Biochemist: The target is an ArsC family reductase from Gammaproteobacteria: MTVKIFGIKNCDTMKKAFKFFEQHNIDFEFHDYKKQGLSEALAQEFIAHIPLETLVNKRGTTWRKLDDAIKDRLSTDNAAALMIENTSVIKRPIVLNKGQYLVGFNLGDYEKEFC

The starting binder is an antibody Fv, its heavy (HC) and light (LC) chains each numbered sequentially: VH: EVQLVESGGGLVQPGGSLRLSCAASGFTLRVYPMNWVRQAPGKGLEWVGEIGSIVYFGTTHYAESVKGRFTISRDDSKNSLYLQMNSLKTEDTAVYYCARIRKYIDGGSGGTVGRGPWGQGTTVTVSS VL: DIVMTQTPLSLSVTPGQPASISCKSSQSLVDDEGDNLLNWVLQKPGQSPQRLIYEASNRASGVPDRFSGSGSGTDFTLKISRVEAEDVGVYYCMQLKKLITFGQGTKLEIK

The predicted pose of the binder on its target:
């Protein structure tokens, strides 16, 4: 089925993923958080399939600007609300192919999945 | 379908109190910042206040014109938002809307398309 | 508070003609990510407000493409390329950068 890629268009790791798909003639559908947002259903789908430590980009500026009280209480109970309100906190890219999620860009992982 | 339905409006004397309710359906209220907005007869829209999502511990903020008199609260078990209005003044006469305003972007899987949800409004009249 | 100033406060437009509404803020509405936190809202007669444009230039779903938003920082514009009878109502700009504030509204009427 069609590969889905989730993220924000102007990001280095997103550009690498787009380039990989174009060079390998892989059709894909892009979900841009800036244009389409993040639904509760999609947020829960991510939480169900991706560990929080992988899903939330704790090294990014968006996470680091949050109050410590928010950071200390991150859990599966509130992660959907965090991501919906702050889509930049989500690790980029997220790629869905045939029910499998790839998080972040890793050339080796992409070559194994698509080549 | 995403809906917000306000209730609890009515006629009240100056100095009185009134509690407005806003029932949400089709989405989980505590996930989003929620707002009260009012519109006096023949006038424009005026923001009243906001309650933050569960991420921000439901922290509230108010317009200066209502600070100290109005209190926003949320009951997660009933998926409902409230506006407690005390020490009411004739200037508080308005239609009151609850609304999901901040950081909502249309589109996406399972999202509400076309419009952020605003309720139909409930009328508060403060008159002697 | 960020003060929002709309001009004009009233418009009377012949059907099929363009309309333009200006909104100016007392402070920059650009956030840390470079987005302009400015929405346009339409209140049709007898109805609740509805979102038209978000983040200055993005049309809400279901909004006809004759509506467009532009601007950045403190100066924003809503344009209707060809006004239709269903476009009557009051248009508000609103800022989301701090405690929410609205412009005074612009009433659009058909001549």
């Amino acid at each position: 089925m069609t590969v889905k890629i989730f993220g924000i268009k102007n990001c280095d790791t997103m550009k690498k993923a787009f380039k990989f798909f174009e060079q390998h003639n892989i059709d894909f559908e892009f979900h841009d958080y800036k244009k389409q947002g993040l639904s509760e259903a999609l947020a829960q789908e991510f939480i169900a399939h991706i560990p929080l430590e992988t899903l939330v980009n704790k090294r990014g500026t968006t996470w680091r600007k949050l109050d410590d009280a928010i950071k200390d209480r991150l859990s599966t109970d509130n992660a959907a609300a965090l991501m919906i309100e702050n889509t930049s906190v989500i690790k980029r890219p997220i790629v869905l192919n045939k029910g499998q999620y790839l998080v972040g860009f890793n050339l080796g992982d992409y070559e194994k999945e698509f080549c | 379908e995403v809906q917000l339905v306000e209730s609890g409006g009515g006629l009240v004397q100056p100095g009185g109190s009134l509690r407005l309710s806003c029932a949400a359906s089709g989405f989980t209220l505590r996930v989003y910042p929620m707002n009260w907005v009012r519109q006096a007869p023949g006038k424009g829209l005026e923001w009243v206040g906001e309650i933050g999502s569960i991420v921000y511990f439901g922290t509230t903020h108010y317009a200066e014109s209502v600070k100290g008199r109005f209190t926003i609260s949320r009951d997660d078990s009933k998926n409902s938002l409230y506006l407690q209005m005390n020490s009411l003044k004739t200037e508080d006469t308005a239609v009151y809307y609850c609304a999901r305003i901040r950081k909502y972007i249309d589109g996406g899987s399972g999202g509400t398309v076309g419009r952020g949800p605003w309720g139909q409004g409930t009328t508060v009249t403060v008159s002697s | 508070d960020i003060v929002m100033t709309q001009t004009p406060l009233s418009l009377s437009v012949t059907p099929g003609q363009p309309a333009s509404i200006s909104c100016k803020s007392s402070q920059s509405l650009v956030d840390d990510e470079g987005d302009n936190l400015l929405n346009w809202v339409l209140q049709k007669p007898g109805q609740s407000p509805q979102r038209l444009i978000y983040e200055a230039s993005n049309r809400a779903s279901g909004v006809p493409d004759r509506f467009s938003g532009s601007g950045s920082g403190t100066d924003f514009t809503l344009k209707i390329s060809r006004v239709e009878a269903e476009d009557v109502g009051v248009y508000y700009c609103m800022q989301l950068k701090k405690l929410i504030t609205f412009g005074q509204g612009t009433k659009l009427e058909i001549k």

Where do they meet?

Structural biologist: On a mostly helical surface. HC loops cover target Ile70, Ala81, Leu82 and Ile84 and hydrogen-bond to Glu40 and Glu85, while LC carboxylates pair with target Lys34 and Lys65. All structures and outcomes here are computed, not measured.

Biochemist: What does HC G108Q do in the opening round?

Structural biologist: HC Gly108, in CDR-H3, has no stable target contact. Predicted affinity is essentially unchanged, so the start remains the incumbent. Glutamine only grazes target Ser39, probably too lightly to matter.

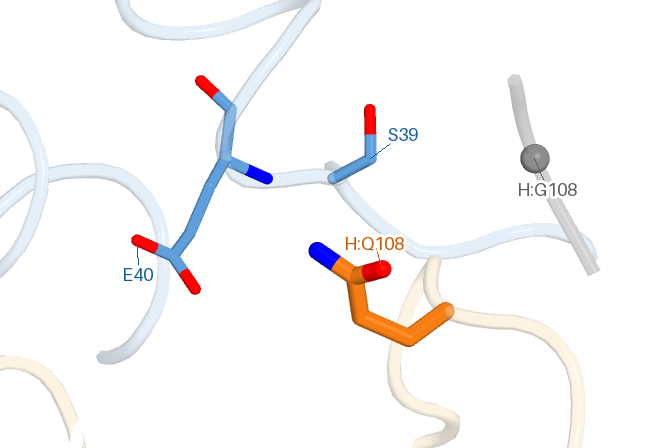
HC G108Q near target Ser39 and Glu40, with the old residue overlaid in gray, the new one orange and target residues blue. Each close-up shows one of several predicted models, with close polar atoms joined by dashes; the text goes by what most predictions agree on, which may be fewer bonds.

Biochemist: And HC V31R?

Structural biologist: HC Val31, in CDR-H1, rests against target Ala81. Predicted affinity falls sharply, and the swap is dropped. No reliable pose emerges, but a long, charged side chain may not fit that small nonpolar contact.

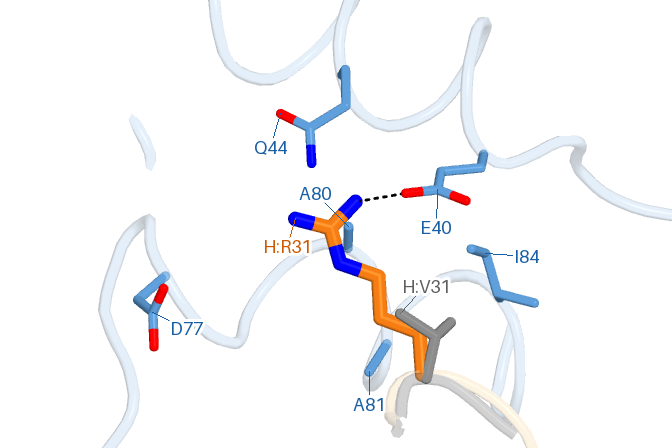
HC V31R with target Glu40, Ala81 and Ile84.

Biochemist: What about HC I105A?

Structural biologist: HC Ile105, in CDR-H3, lies against target Gly37. This variant outperforms in silico and becomes the incumbent. Alanine settles against target Lys35 and Gln36, and HC Arg102 gains a hydrogen bond to the target's Ile84 backbone, though some other contacts lapse. A smaller side chain may let the loop seat better.

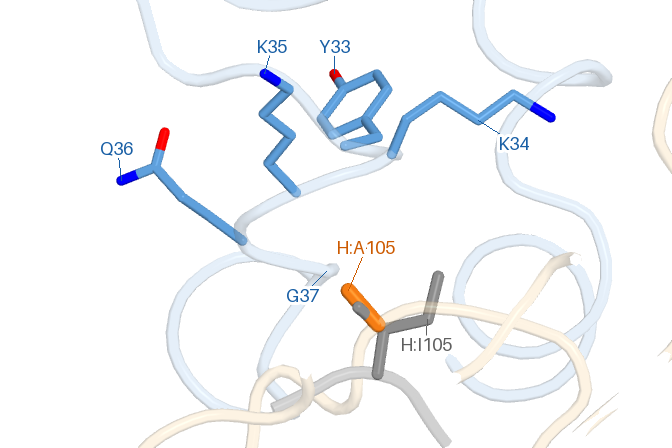
HC I105A beside target Lys35, Gln36 and Gly37.

Biochemist: How does HC F27L fare?

Structural biologist: HC Phe27, in CDR-H1, just brushes target Glu40. The variant is a poorer predicted binder and is set aside. Leucine brushes the same residue, so contacts don't explain it; perhaps the ring supports the loop's shape.

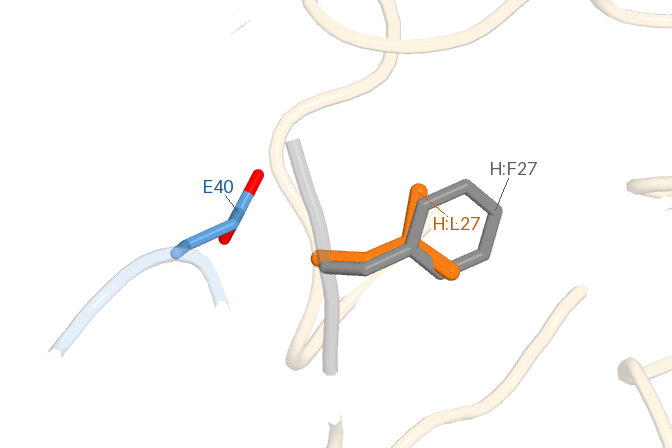
HC F27L near target Glu40.

Biochemist: Suppose HC A105L comes with LC V30L?

Structural biologist: HC Ala105 meets target Lys35 and Gln36; LC Val30, in CDR-L1, has no lasting target contact. The pair underperforms in silico and is discarded. HC Leu105 keeps both neighbors, and LC Leu30 finds none. Bonds form elsewhere, but LC Tyr54 loses one to the target's Lys34 backbone. That fits a preference for smallness at HC 105, though the LC swap could contribute.

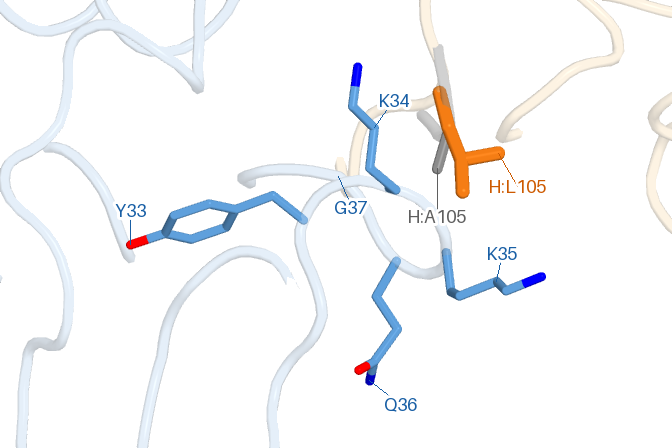
HC A105L beside target Lys34, Lys35 and Gln36.

Biochemist: What happens with HC G52K/V113P?

Structural biologist: Neither HC Gly52 in CDR-H2 nor HC Val113 in CDR-H3 steadily engages the target. Predicted affinity rises, and both swaps join the incumbent. The new residues don't engage it either, so contacts offer no explanation. Either might alter loop conformation, proline by restricting the backbone.

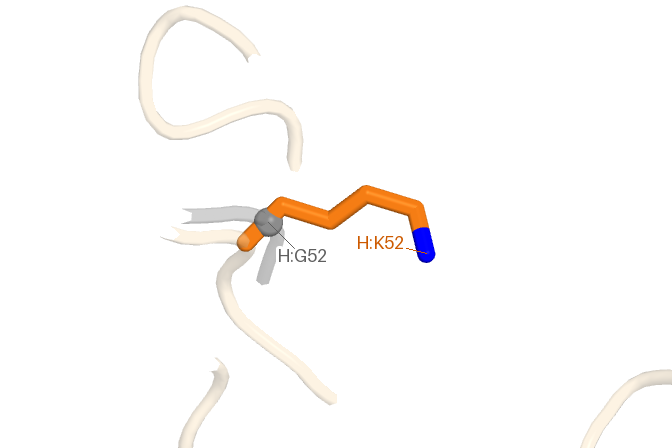
HC G52K, with no target residue close enough to draw.

Biochemist: And HC I54S with LC D32Q?

Structural biologist: HC Ile54, in CDR-H2, skims target Asn78 and Ala81, while LC Asp32, in CDR-L1, forms a salt bridge with target Lys65. The combination is predicted to destabilize the complex and isn't kept. Serine loses those light contacts, and glutamine hydrogen-bonds to the lysine without pairing its charge. Either loss could be responsible.

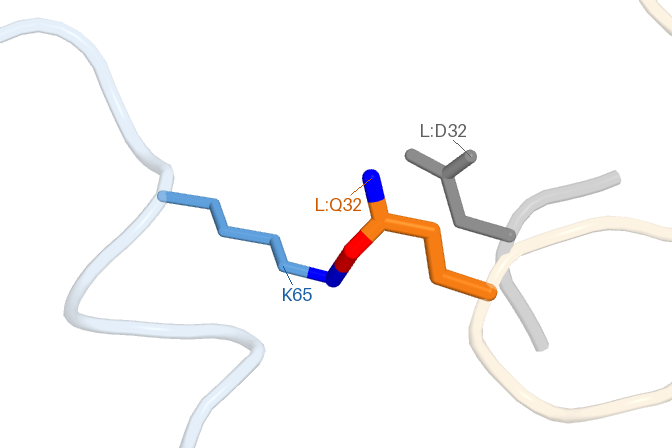
LC D32Q with target Lys65.

Biochemist: What of HC F57Y/G108N?

Structural biologist: HC Phe57, in CDR-H2, lies across target Ala69, Ile70 and Arg73; HC Gly108 now grazes target Ser39. Predicted affinity falls, so the incumbent stands. Tyrosine retains only Arg73, while asparagine meets Ser39 and hydrogen-bonds to target Glu40. The added hydroxyl may suit the nonpolar patch poorly, but its effect isn't isolated.

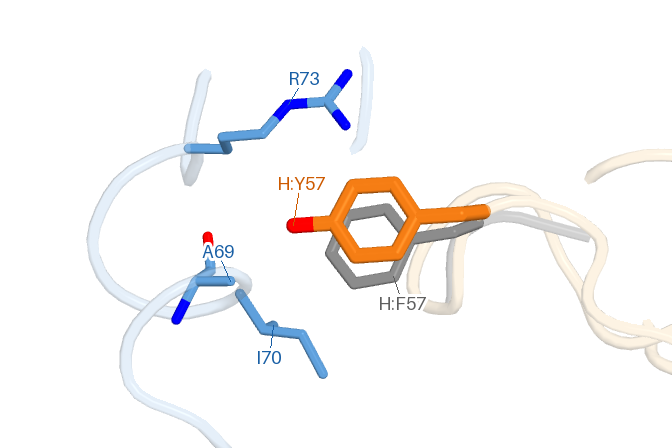
HC F57Y with target Ala69, Ile70 and Arg73.

Biochemist: How about HC Y32R with LC Y54R?

Structural biologist: HC Tyr32, in CDR-H1, leans on target Ile84. LC Tyr54, a framework residue, hydrogen-bonds to the backbone of target Lys34 and Lys35. This is a far poorer predicted binder and is dropped. Its pose is too uncertain to read; losing a ring against isoleucine or bringing positive charge toward lysines could each hurt.

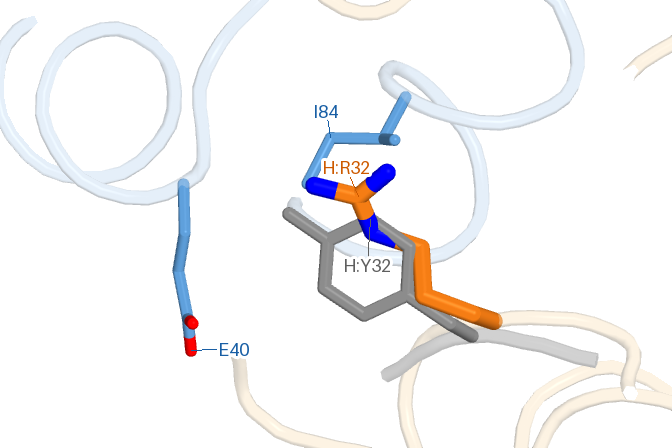
HC Y32R with target Glu40 and Ile84.

Biochemist: What does the round with HC R30N/Y104G show?

Structural biologist: HC Arg30, in CDR-H1, has no consistent target partner, and HC Tyr104, in CDR-H3, scarcely reaches target Glu85. The pair is predicted to stabilize the complex and is carried forward. Neither new residue holds a target contact, but HC Tyr32 gains a hydrogen bond to target Glu40, suggesting an indirect benefit through loop positioning.

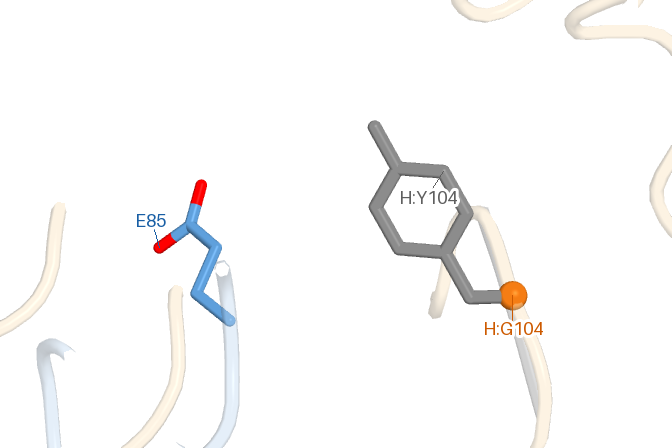
HC Y104G near target Glu85.

Biochemist: And HC A105D with LC E55L?

Structural biologist: HC Ala105 still meets target Lys35 and Gln36; LC Glu55, in CDR-L2, lightly touches target Lys34. The variant underperforms in silico and is left behind. Leucine keeps that light touch, aspartate keeps only Gln36, and HC Tyr32 loses its new hydrogen bond, despite gains elsewhere. Aspartate may fit less snugly than alanine, or removing a negative charge near Lys34 may cost something.

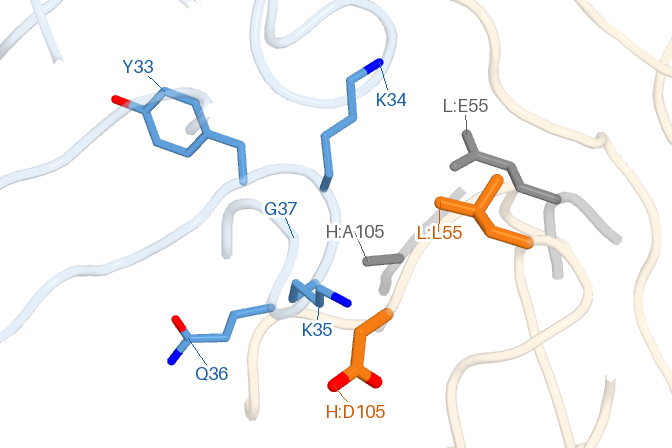
HC A105D and LC E55L around target Lys34, Lys35 and Gln36.

Biochemist: What does LC E33I do?

Structural biologist: LC Glu33, in CDR-L1, forms a salt bridge with target Lys34 and hydrogen bonds with Thr62 and Ser88. Predicted affinity holds about level, and the incumbent stays. Isoleucine merely skims the latter two. Perhaps glutamate's bonds only just repay the cost of shedding water.

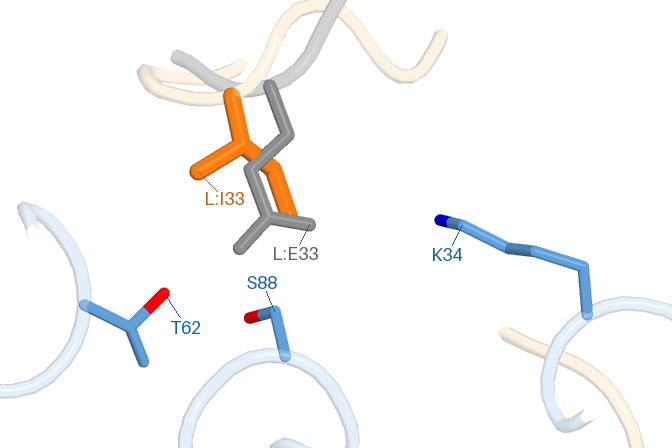
LC E33I with target Lys34, Thr62 and Ser88.

Biochemist: How does HC Y32T/G107N compare?

Structural biologist: HC Tyr32 bonds to target Glu40 and rests against Ile84; HC Gly107, in CDR-H3, runs lightly along target Gln36 through Ser39. Predicted affinity falls steeply, and neither swap is kept. Asparagine preserves those glancing contacts, but threonine has no steady partner, and HC Arg102 loses its bond to the target backbone. The missing tyrosine is a plausible cause, though the loop may also need glycine's flexibility.

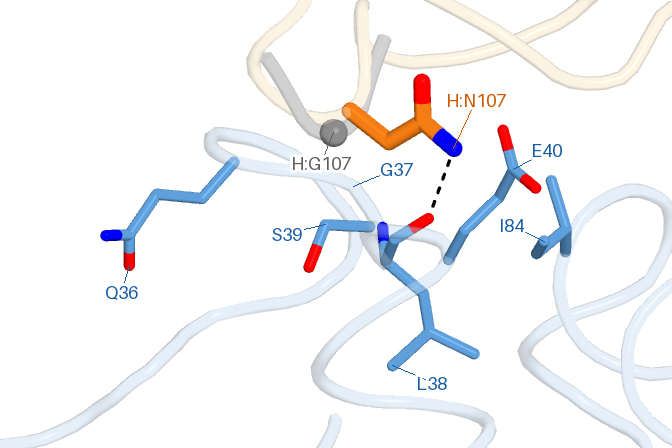
HC G107N alongside target Gln36, Gly37, Leu38 and Ser39.

Biochemist: And HC D106L?

Structural biologist: HC Asp106, in CDR-H3, makes marginal contact with target Gln36. The variant is a poorer predicted binder, so aspartate stays. Leucine's contact is equally marginal, leaving the result unexplained, although a negative charge might suit this lysine-bearing stretch of the target.

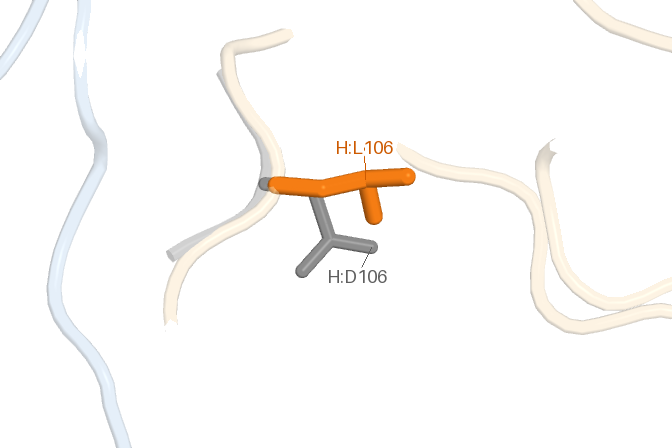
HC D106L, with no target residue near enough to draw.

Biochemist: What about HC T28N/D106L?

Structural biologist: Alongside that same swap, this replaces HC Thr28 in CDR-H1, which hydrogen-bonds to target Glu40 through both backbone and side chain. The pair greatly underperforms in silico and is dropped. Leucine grazes target Gln36 and Gly37. Asparagine still bonds to Glu40, but the backbone bond disappears, as does HC Tyr32's hold on that glutamate. Since D106L alone costs less, T28N probably adds harm by disturbing this network.

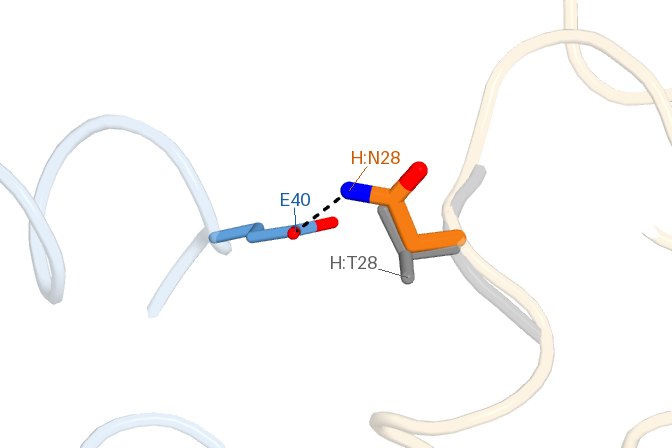
HC T28N with target Glu40.

Biochemist: Which design ranks highest overall?

Structural biologist: The one carrying HC R30N/G52K/Y104G/I105A/V113P, a far better predicted binder than the start, with a confidently modelled interface: VH: EVQLVESGGGLVQPGGSLRLSCAASGFTLNVYPMNWVRQAPGKGLEWVGEIKSIVYFGTTHYAESVKGRFTISRDDSKNSLYLQMNSLKTEDTAVYYCARIRKGADGGSGGTPGRGPWGQGTTVTVSS VL: DIVMTQTPLSLSVTPGQPASISCKSSQSLVDDEGDNLLNWVLQKPGQSPQRLIYEASNRASGVPDRFSGSGSGTDFTLKISRVEAEDVGVYYCMQLKKLITFGQGTKLEIK

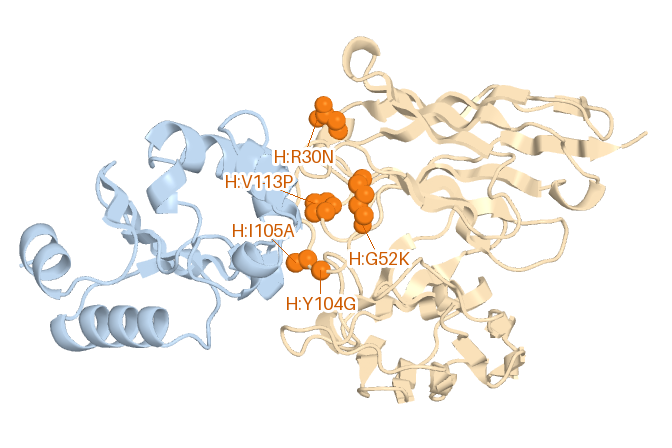
The final complex, with the target pale blue, the binder pale orange and side chains that differ from the start as orange spheres.

Biochemist: So what does this target want from a binder?

Structural biologist: The predictions favor HC Thr28 and Tyr32 hydrogen-bonding to target Glu40, with the ring against Ile84. They favor nonpolar side chains along the helices: compact HC Val31 at target Ala81, HC Ile54 and Val55 around target Asn78, and HC Phe57 at target Ile70. CDR-H3 does best with small Ala105 against target Lys35 and Gln36, and Arg102 reaching the target backbone. Acidic LC Asp32 and Asp35 pair with target lysines and LC Tyr54 bonds to the target backbone, whereas LC Glu33 appears replaceable. Several of these preferences rest on paired swaps or on contacts alone.

The predictions argue against arginine at HC 31, leucine at HC 27 or 106, and bulk at HC 105, and probably against replacing HC Thr28 or Tyr32. They also favor the pairs HC Lys52 with Pro113 and HC Asn30 with Gly104, so loop residues that make no direct contact deserve attention too.